Researcher: The target is superoxide dismutase, with this sequence: MKLLCLDIPQPGASLEKYQPHMLDELRHTWQLYKDGIVRDIYFRQDRPGVVIIAECESVEAARQVLGEFPLAKAGLIGWDVIPLGAFHWEALFAPGNA

The starting binder is an antibody Fv, with heavy and light variable domains: VH: EVQLVQSGAEVKKPGSSVKVSCKASGGIFLLSEFSWVRQAPGQGLEWMGAINPNDGTANYAQKFQGRVTITADESTSTAYMELSSLRSEDTAVYYCARTFYNFYAFDYWGQGTLVTVSS VL: NFMLTQPHSVSESPGKTVTISCTRSSGSIGDQYVQWYQQRPGSAPTTVIYEDDERPSGVPDRFSGSIDSSSNSASLTISGLKTEDEADYYCQSYDINNRIYIFGGGTKLTVL

Predicted starting complex, target first:
Amino acid sequence: MKLLCLDIPQPGASLEKYQPHMLDELRHTWQLYKDGIVRDIYFRQDRPGVVIIAECESVEAARQVLGEFPLAKAGLIGWDVIPLGAFHWEALFAPGNA
Amino acid sequence: EVQLVQSGAEVKKPGSSVKVSCKASGGIFLLSEFSWVRQAPGQGLEWMGAINPNDGTANYAQKFQGRVTITADESTSTAYMELSSLRSEDTAVYYCARTFYNFYAFDYWGQGTLVTVSS
Amino acid sequence: NFMLTQPHSVSESPGKTVTISCTRSSGSIGDQYVQWYQQRPGSAPTTVIYEDDERPSGVPDRFSGSIDSSSNSASLTISGLKTEDEADYYCQSYDINNRIYIFGGGTKLTVL
Repeated sequence: MKLLCLDIPQPGASLEKYQPHMLDELRHTWQLYKDGIVRDIYFRQDRPGVVIIAECESVEAARQVLGEFPLAKAGLIGWDVIPLGAFHWEALFAPGNA
Repeated sequence: EVQLVQSGAEVKKPGSSVKVSCKASGGIFLLSEFSWVRQAPGQGLEWMGAINPNDGTANYAQKFQGRVTITADESTSTAYMELSSLRSEDTAVYYCARTFYNFYAFDYWGQGTLVTVSS
Repeated sequence: NFMLTQPHSVSESPGKTVTISCTRSSGSIGDQYVQWYQQRPGSAPTTVIYEDDERPSGVPDRFSGSIDSSSNSASLTISGLKTEDEADYYCQSYDINNRIYIFGGGTKLTVL
């Protein structure tokens, strides 16, 4: 299933606390990208953080995988995981609605 | 530990160009953005522009658009600022400063480079 | 794009508390984080507050930052003022729409 995943800074998170983890964070992201778990990833421009489109078996599987990120293991971020479905275009184009 | 070391002071004539370097060490160069900030004698800090070394994109303050070129060389972990068509009012200390991971805060500053423009 | 306005100078006695304001001209002060830098004469700036109220390692806890939405301003507060705090102080924010960094005009702090 596809999931929208947003990192959520935790109380006490800061630039200084992120820095020692960031190289390992990048390495972990790259491994998940190569494995097809991270399908798209973007840096947020409004605040420090990422937007991930993930492919996992379930919300629980996604939470487990995302919890292994170095920043998450350090307690600096949590994850908001939102399961996604296909947009209902067919409802618009059903006979009598278009 | 991150350090930003800038090139030495320069004396220039009006109408010439200057290129200042900023060598970064101890950080993750491709997760960093490098800004150039100048300060004329007795004046405040003025942001000139920034470079993102990851994709080579640069942004400039409107005042300097067309006169400033900011570049980066990943292989040497060095950012550059070139200011052309120099005038006496361009006499200033030029600082490089780093932001990291879109925090939009300058956490490390270079020591500054004095550029003097005189006839 | 917006401006950040600071008082030109402030002064106070050692041991007292001083507050330096930084007022945003348009849009909300809360739209983007505010940073504060200290600059001693002949030296590069150093960060004393980032992300409105965070202190870098090595900055004394007598430095604090705050936001006041009603006045559309940020403030740097220095308690237990010391002669070594005599410096210029700049606020800075980011204009995400124009992708530029904006500095306040600076405030000279004199410790008498």

How does it sit on the target?

Modeller: All structures and binding changes here are computed predictions, not measurements. Numbering runs sequentially along each chain, without an antibody scheme.

Heavy CDR3 supplies the centre, where Phe100, Tyr101 and Phe103 cover a largely hydrophobic patch of target Leu15, Tyr18, Met22, Phe43 and Pro48. Heavy Ile28 and Leu31 extend the cover to target Leu23 and Leu26. Heavy Arg98 and Asp107 hydrogen-bond to target Gln19, heavy Asn102 to the backbone of target Arg44, and heavy Tyr104 to target Gln45. Light Tyr50 lies against target Ser14 and Leu15, and light Ile96 against target Gln45 and Asp46.

Researcher: What does heavy Phe103→Lys + Asp107→Gln do?

Modeller: Phe103 touches target Ser14, Leu15, Tyr18 and Pro48, while Asp107 meets Leu15 and Gln19. The variant is expected to reduce affinity greatly. No reliable pose emerges, so its contacts are unknown. Burying lysine's charge could be costly, but either substitution may be responsible.

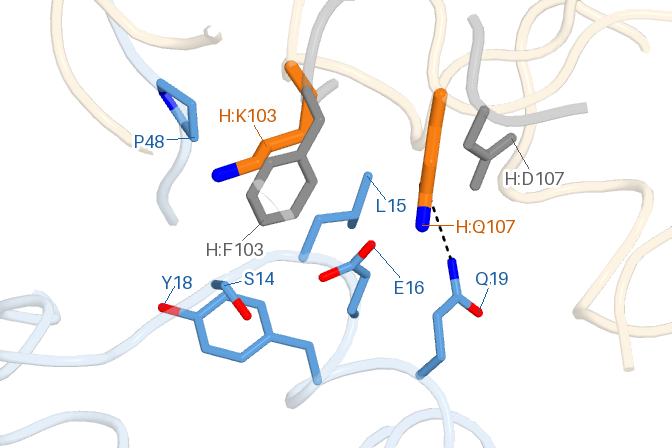
Heavy Phe103→Lys + Asp107→Gln near target Leu15, Tyr18, Gln19 and Pro48, with old side chains gray, new ones orange and target residues blue. These views use one predicted model apiece and draw its polar contacts as dashes; the discussion ignores those that don't recur across predictions.

Researcher: And heavy Tyr101→Phe + light Arg55→Tyr?

Modeller: Tyr101 nestles among target Tyr18, Met22, Phe43 and Pro48; Arg55 grazes target Glu16. This pair is expected to reduce affinity. Phe101 keeps only Phe43, and Tyr55 finds no lasting contact. The hydroxyl may help seat the ring at heavy 101, though its effect isn't isolated.

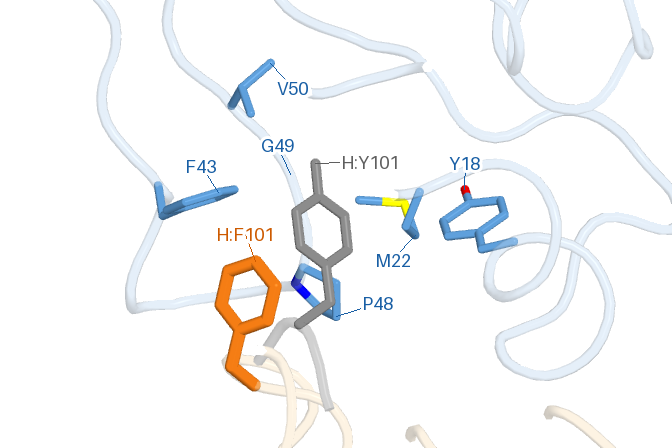
Heavy Tyr101→Phe beside target Tyr18, Met22, Phe43 and Pro48.

Researcher: What about heavy Phe100→His + Asn102→Asp?

Modeller: Phe100 rests on target Leu15, Gln19 and Met22, and Asn102 bonds to the Arg44 backbone. Together the substitutions are expected to reduce affinity sharply. The pose is too uncertain to read, but a more polar ring and a new charge could both suit this surface poorly.

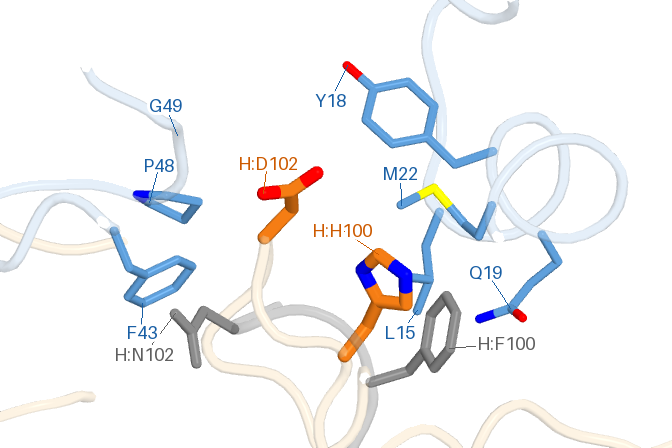
Heavy Phe100→His + Asn102→Asp with target Leu15, Gln19, Met22 and Phe43.

Researcher: How does heavy Leu30→Ile fare?

Modeller: Leu30, in CDR1, has no consistent target contact. The substitution is expected to enhance affinity, making this variant the current lead. Ile30 also stays off the target, but light Glu51 gains a hydrogen bond to the backbone of target Leu15. Any benefit seems indirect, as local contacts don't explain it.

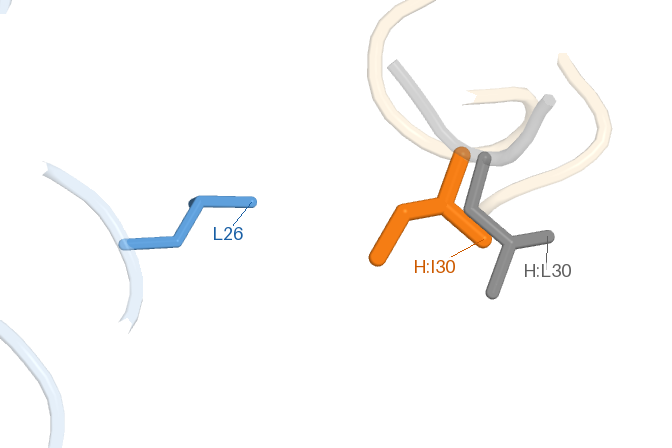
Heavy Leu30→Ile near target Leu26.

Researcher: On that lead, what does heavy Phe100→Glu do?

Modeller: It removes the ring covering target Leu15, Gln19 and Met22, and is expected to reduce affinity greatly. Glutamate retains only Leu15, while heavy Leu31 and Tyr101 also lose packing. A carboxylate probably gives up water here without finding a compensating partner.

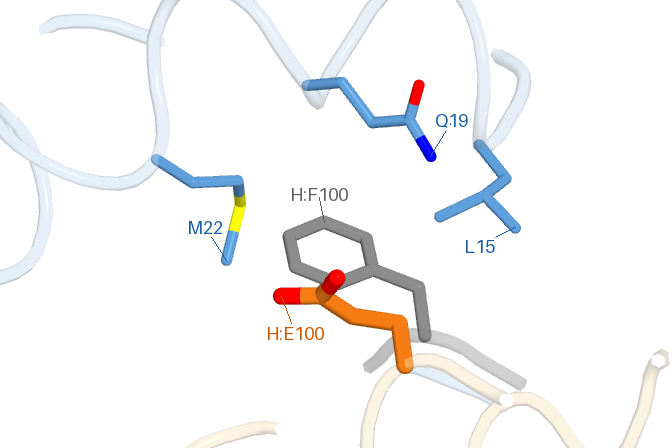
Heavy Phe100→Glu beside target Leu15, Gln19 and Met22.

Researcher: And heavy Tyr101→Asp?

Modeller: In the current lead, Tyr101 touches target Tyr18, Met22, Phe43, Pro48 and Gly49. A large reduction in affinity is expected. Aspartate reaches only Phe43, and heavy Leu31 leaves Met22 and Phe43, despite some new contacts elsewhere. A short, charged side chain seems unable to fill the ring's place.

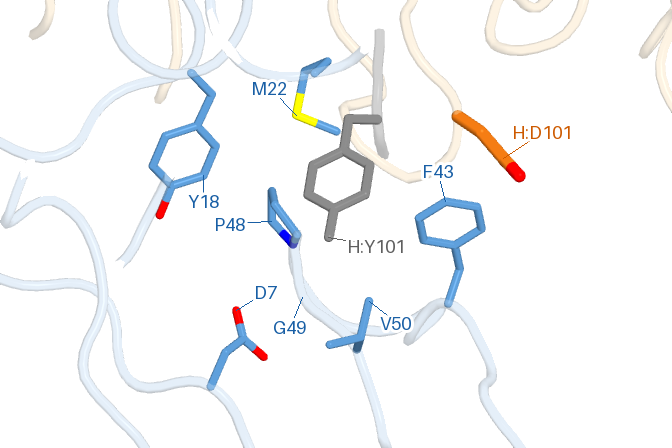
Heavy Tyr101→Asp among target Tyr18, Met22, Phe43, Pro48 and Gly49.

Researcher: What comes of heavy Asn54→Met + Ala105→Val?

Modeller: Neither Asn54 in CDR2 nor Ala105 in CDR3 steadily engages the target. The pair is expected to enhance affinity and joins the current lead. Met54 settles against target Phe43, Val105 brushes Leu15, and heavy Ile30 reaches target Leu26, although some light-chain contacts lapse. Wider hydrophobic coverage is a plausible reason, with neither substitution individually credited.

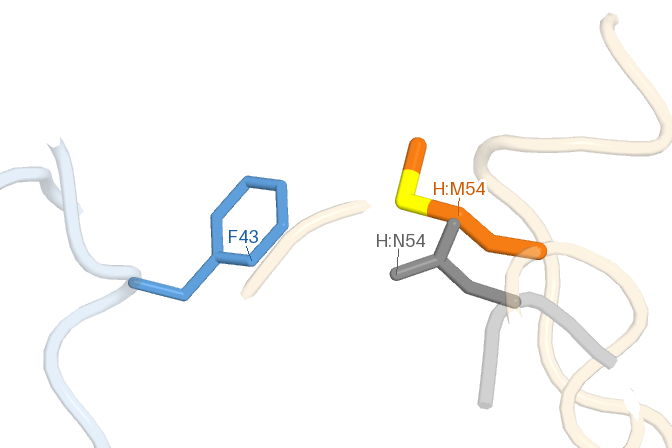
Heavy Asn54→Met beside target Phe43.

Researcher: How about heavy Phe100→Ser + light Tyr50→Asn?

Modeller: Phe100 spans target Leu15, Gln19 and Met22; Tyr50, a framework residue, leans on Leu15 and bonds to its backbone. This variant is expected to reduce affinity severely. Ser100 hardly reaches Leu15, and Asn50 disengages. Light Glu51 and Ser57 gain hydrogen bonds, but these apparently cannot replace the lost packing.

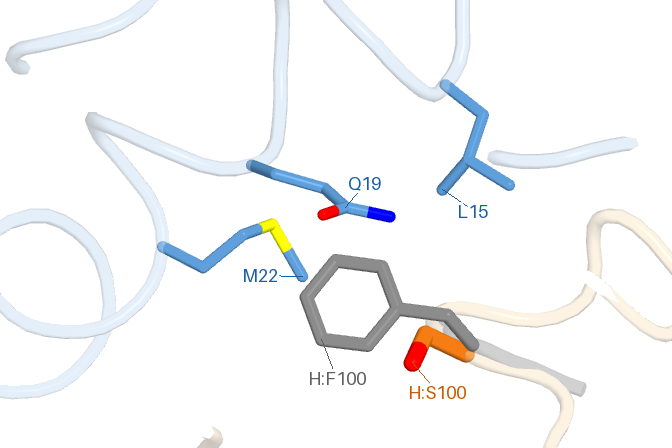
Heavy Phe100→Ser with target Leu15, Gln19 and Met22.

Researcher: And heavy Phe100→Asn + Tyr101→Ile?

Modeller: Between them, these rings cover target Leu15, Tyr18, Gln19, Met22 and Phe43. Replacing them this way is expected to reduce affinity greatly. Asn100 keeps Leu15 and Met22, Ile101 keeps only Phe43, and heavy Arg98 loses its bond to Gln19. The smaller side chains probably let the loop sit less snugly.

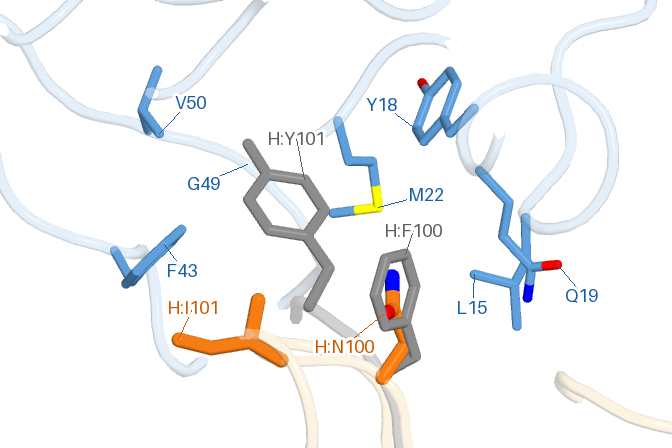
Heavy Phe100→Asn + Tyr101→Ile near target Leu15, Tyr18, Met22 and Phe43.

Researcher: What about light Tyr33→His + Ser57→Lys?

Modeller: Tyr33 in CDR1 makes no regular contact, while Ser57 in CDR2 bonds through its backbone to target Glu16. Predicted affinity is about unchanged, so the current lead stands. His33 remains unengaged and Lys57 keeps the bond, presumably because it doesn't require a particular side chain.

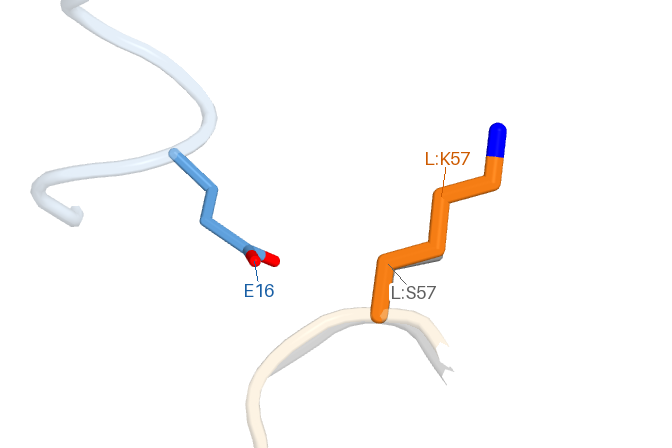
Light Ser57→Lys near target Glu16, with the old binder laid onto the new pose.

Researcher: What does heavy Asp107→Met do?

Modeller: Asp107 touches target Leu15 and hydrogen-bonds to Gln19. Methionine is expected to reduce affinity sharply. It only skims Leu15, and heavy Arg98 also loses Gln19, although heavy Tyr108 picks up a bond there. The aspartate may organise the base of CDR3 and position Arg98, which a nonpolar side chain would do poorly.

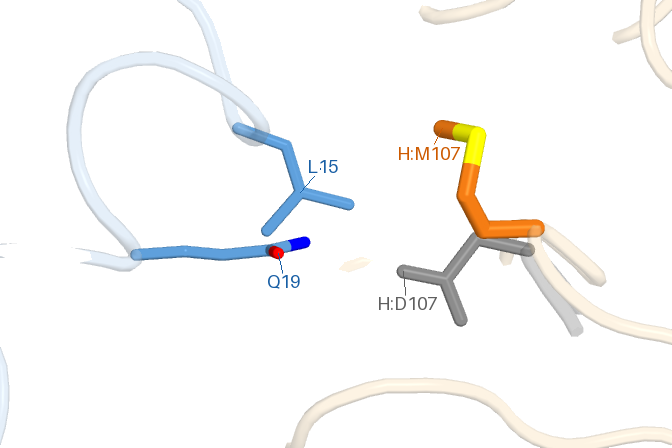
Heavy Asp107→Met beside target Leu15 and Gln19.

Researcher: And heavy Tyr104→Arg + light Glu54→Ile?

Modeller: Tyr104 lies against target Gln45, bonding to its side chain and backbone; Glu54, in CDR2, has no stable contact. The variant is expected to enhance affinity and becomes the current lead. Arg104 preserves those bonds, while Ile54 stays off the target. Light Ile96 regains target Asp46, and heavy Asp107 loses its Gln19 bond. Added positive charge might suit the area around Asp46, but no salt bridge appears, and the substitutions' effects can't be separated.

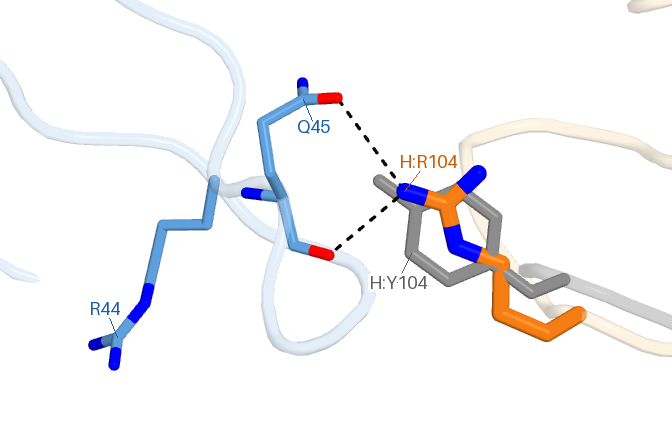
Heavy Tyr104→Arg with target Arg44 and Gln45.

Researcher: How does light Tyr50→Lys + Glu51→Arg compare?

Modeller: Tyr50 holds target Leu15 by packing and a backbone bond, and Glu51 just reaches target Pro48. The pair is expected to reduce affinity greatly. Lys50 forms a salt bridge with target Glu16 and Arg51 still grazes Pro48, but heavy Arg98 loses Gln19 and heavy Asp107 loses Leu15. The clustered positive charges may disturb heavy CDR3 more than the bridge can repay.

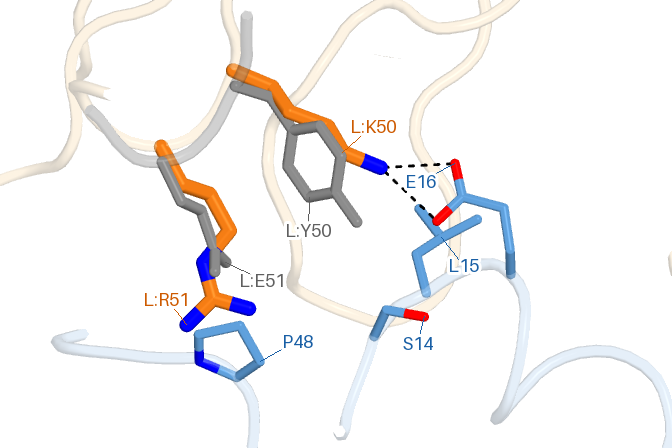
Light Tyr50→Lys + Glu51→Arg near target Ser14, Leu15, Glu16 and Pro48.

Researcher: What about light Ile96→Val?

Modeller: Ile96, in CDR3, touches target Gln45 and Asp46. Affinity is expected to stay similar, and the substitution isn't kept. Valine retains only Gln45, while nearby hydrogen bonds rearrange, suggesting that this edge can accommodate a smaller side chain.

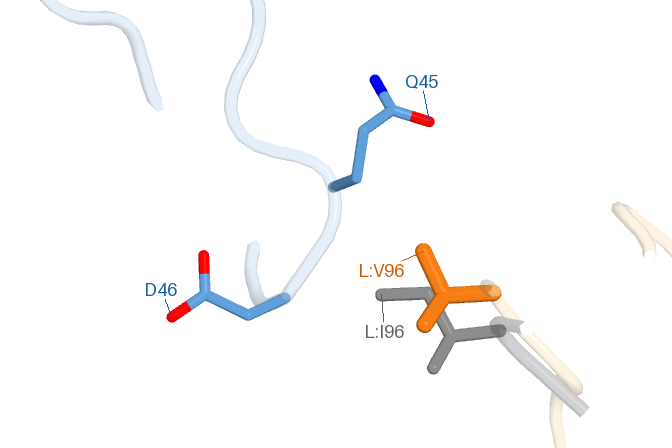
Light Ile96→Val beside target Gln45 and Asp46.

Researcher: And heavy Phe100→Met + light Tyr50→Ser?

Modeller: Both old rings touch target Leu15, with Phe100 also covering Gln19 and Met22. Little change in affinity is expected, so the current lead stays. Met100 keeps all of phenylalanine's partners. Ser50 loses contact, while heavy Val105 closes onto Leu15. This suggests that heavy 100 needs hydrophobic bulk more than aromaticity, and that light Tyr50 is dispensable in this setting.

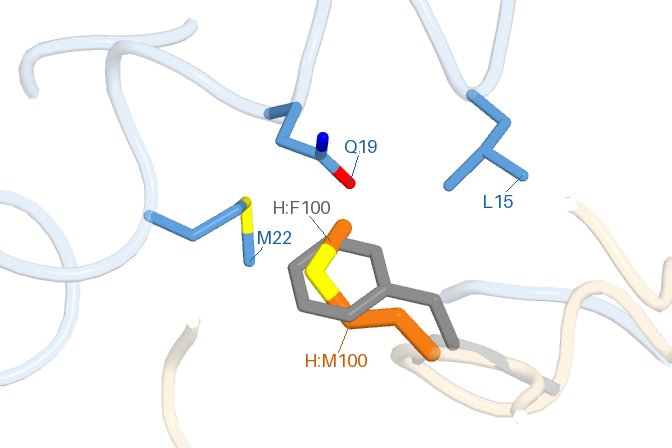
Heavy Phe100→Met with target Leu15, Gln19 and Met22.

Researcher: What does heavy Ile30→Leu + light Gln32→Met do?

Modeller: These CDR1 residues only brush the target, Ile30 at Leu26 and Gln32 at Asp46. The variant is expected to leave affinity about the same and isn't carried forward. Leu30 has no persistent contact, while Met32 rests against Asp46. The effects may each be small, or may cancel.

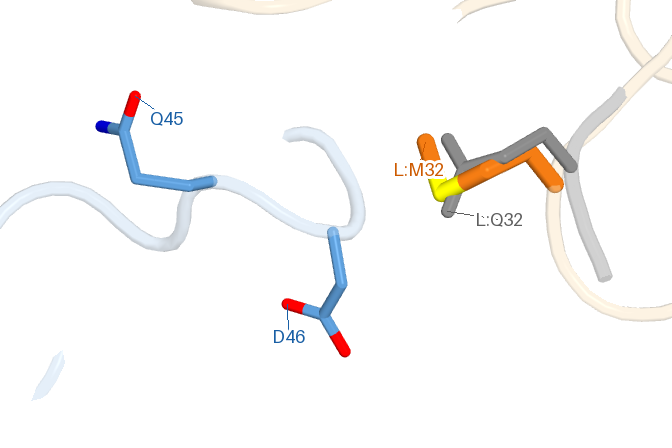
Light Gln32→Met near target Gln45 and Asp46.

Researcher: Which design is best overall?

Modeller: It carries heavy Leu30→Ile + Asn54→Met + Tyr104→Arg + Ala105→Val, with light Glu54→Ile. This combination is expected to enhance affinity greatly over the start, and its interface is confidently modelled. Its sequence is: VH: EVQLVQSGAEVKKPGSSVKVSCKASGGIFILSEFSWVRQAPGQGLEWMGAINPMDGTANYAQKFQGRVTITADESTSTAYMELSSLRSEDTAVYYCARTFYNFRVFDYWGQGTLVTVSS VL: NFMLTQPHSVSESPGKTVTISCTRSSGSIGDQYVQWYQQRPGSAPTTVIYEDDIRPSGVPDRFSGSIDSSSNSASLTISGLKTEDEADYYCQSYDINNRIYIFGGGTKLTVL

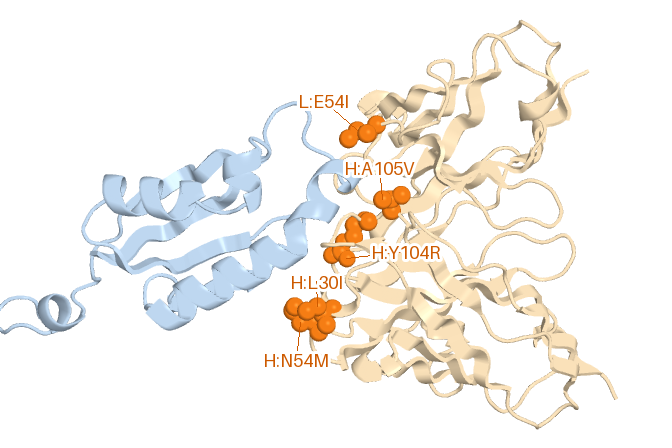
The whole final complex, with the target pale blue, the binder pale orange and side chains that differ from the start as orange spheres.

Researcher: So what does this target want from a binder?

Modeller: The predictions favor hydrophobic cover over target Leu15, Tyr18, Met22, Phe43 and Pro48. That means a large nonpolar residue at heavy 100, either phenylalanine or methionine, tyrosine at heavy 101, and probably phenylalanine at heavy 103. Heavy Ile28 and Leu31 widen the cover, as may the pairing of heavy Met54 and Val105, while heavy Ile30 seems to help indirectly.

Around that centre, they favor heavy Arg98 bonding to target Gln19, aspartate at heavy 107, and hydrogen-bonding side chains at heavy 102 and 104 facing target Arg44 and Gln45. Arginine at heavy 104 is favored together with light Ile54. Light 32, 33, 57 and 96 appear more tolerant.

They disfavor charged or small polar residues in the hydrophobic centre, methionine at heavy 107, and paired positive charges at light 50 and 51. A new salt bridge or hydrogen bond at the rim is not expected to make up for a disturbed centre.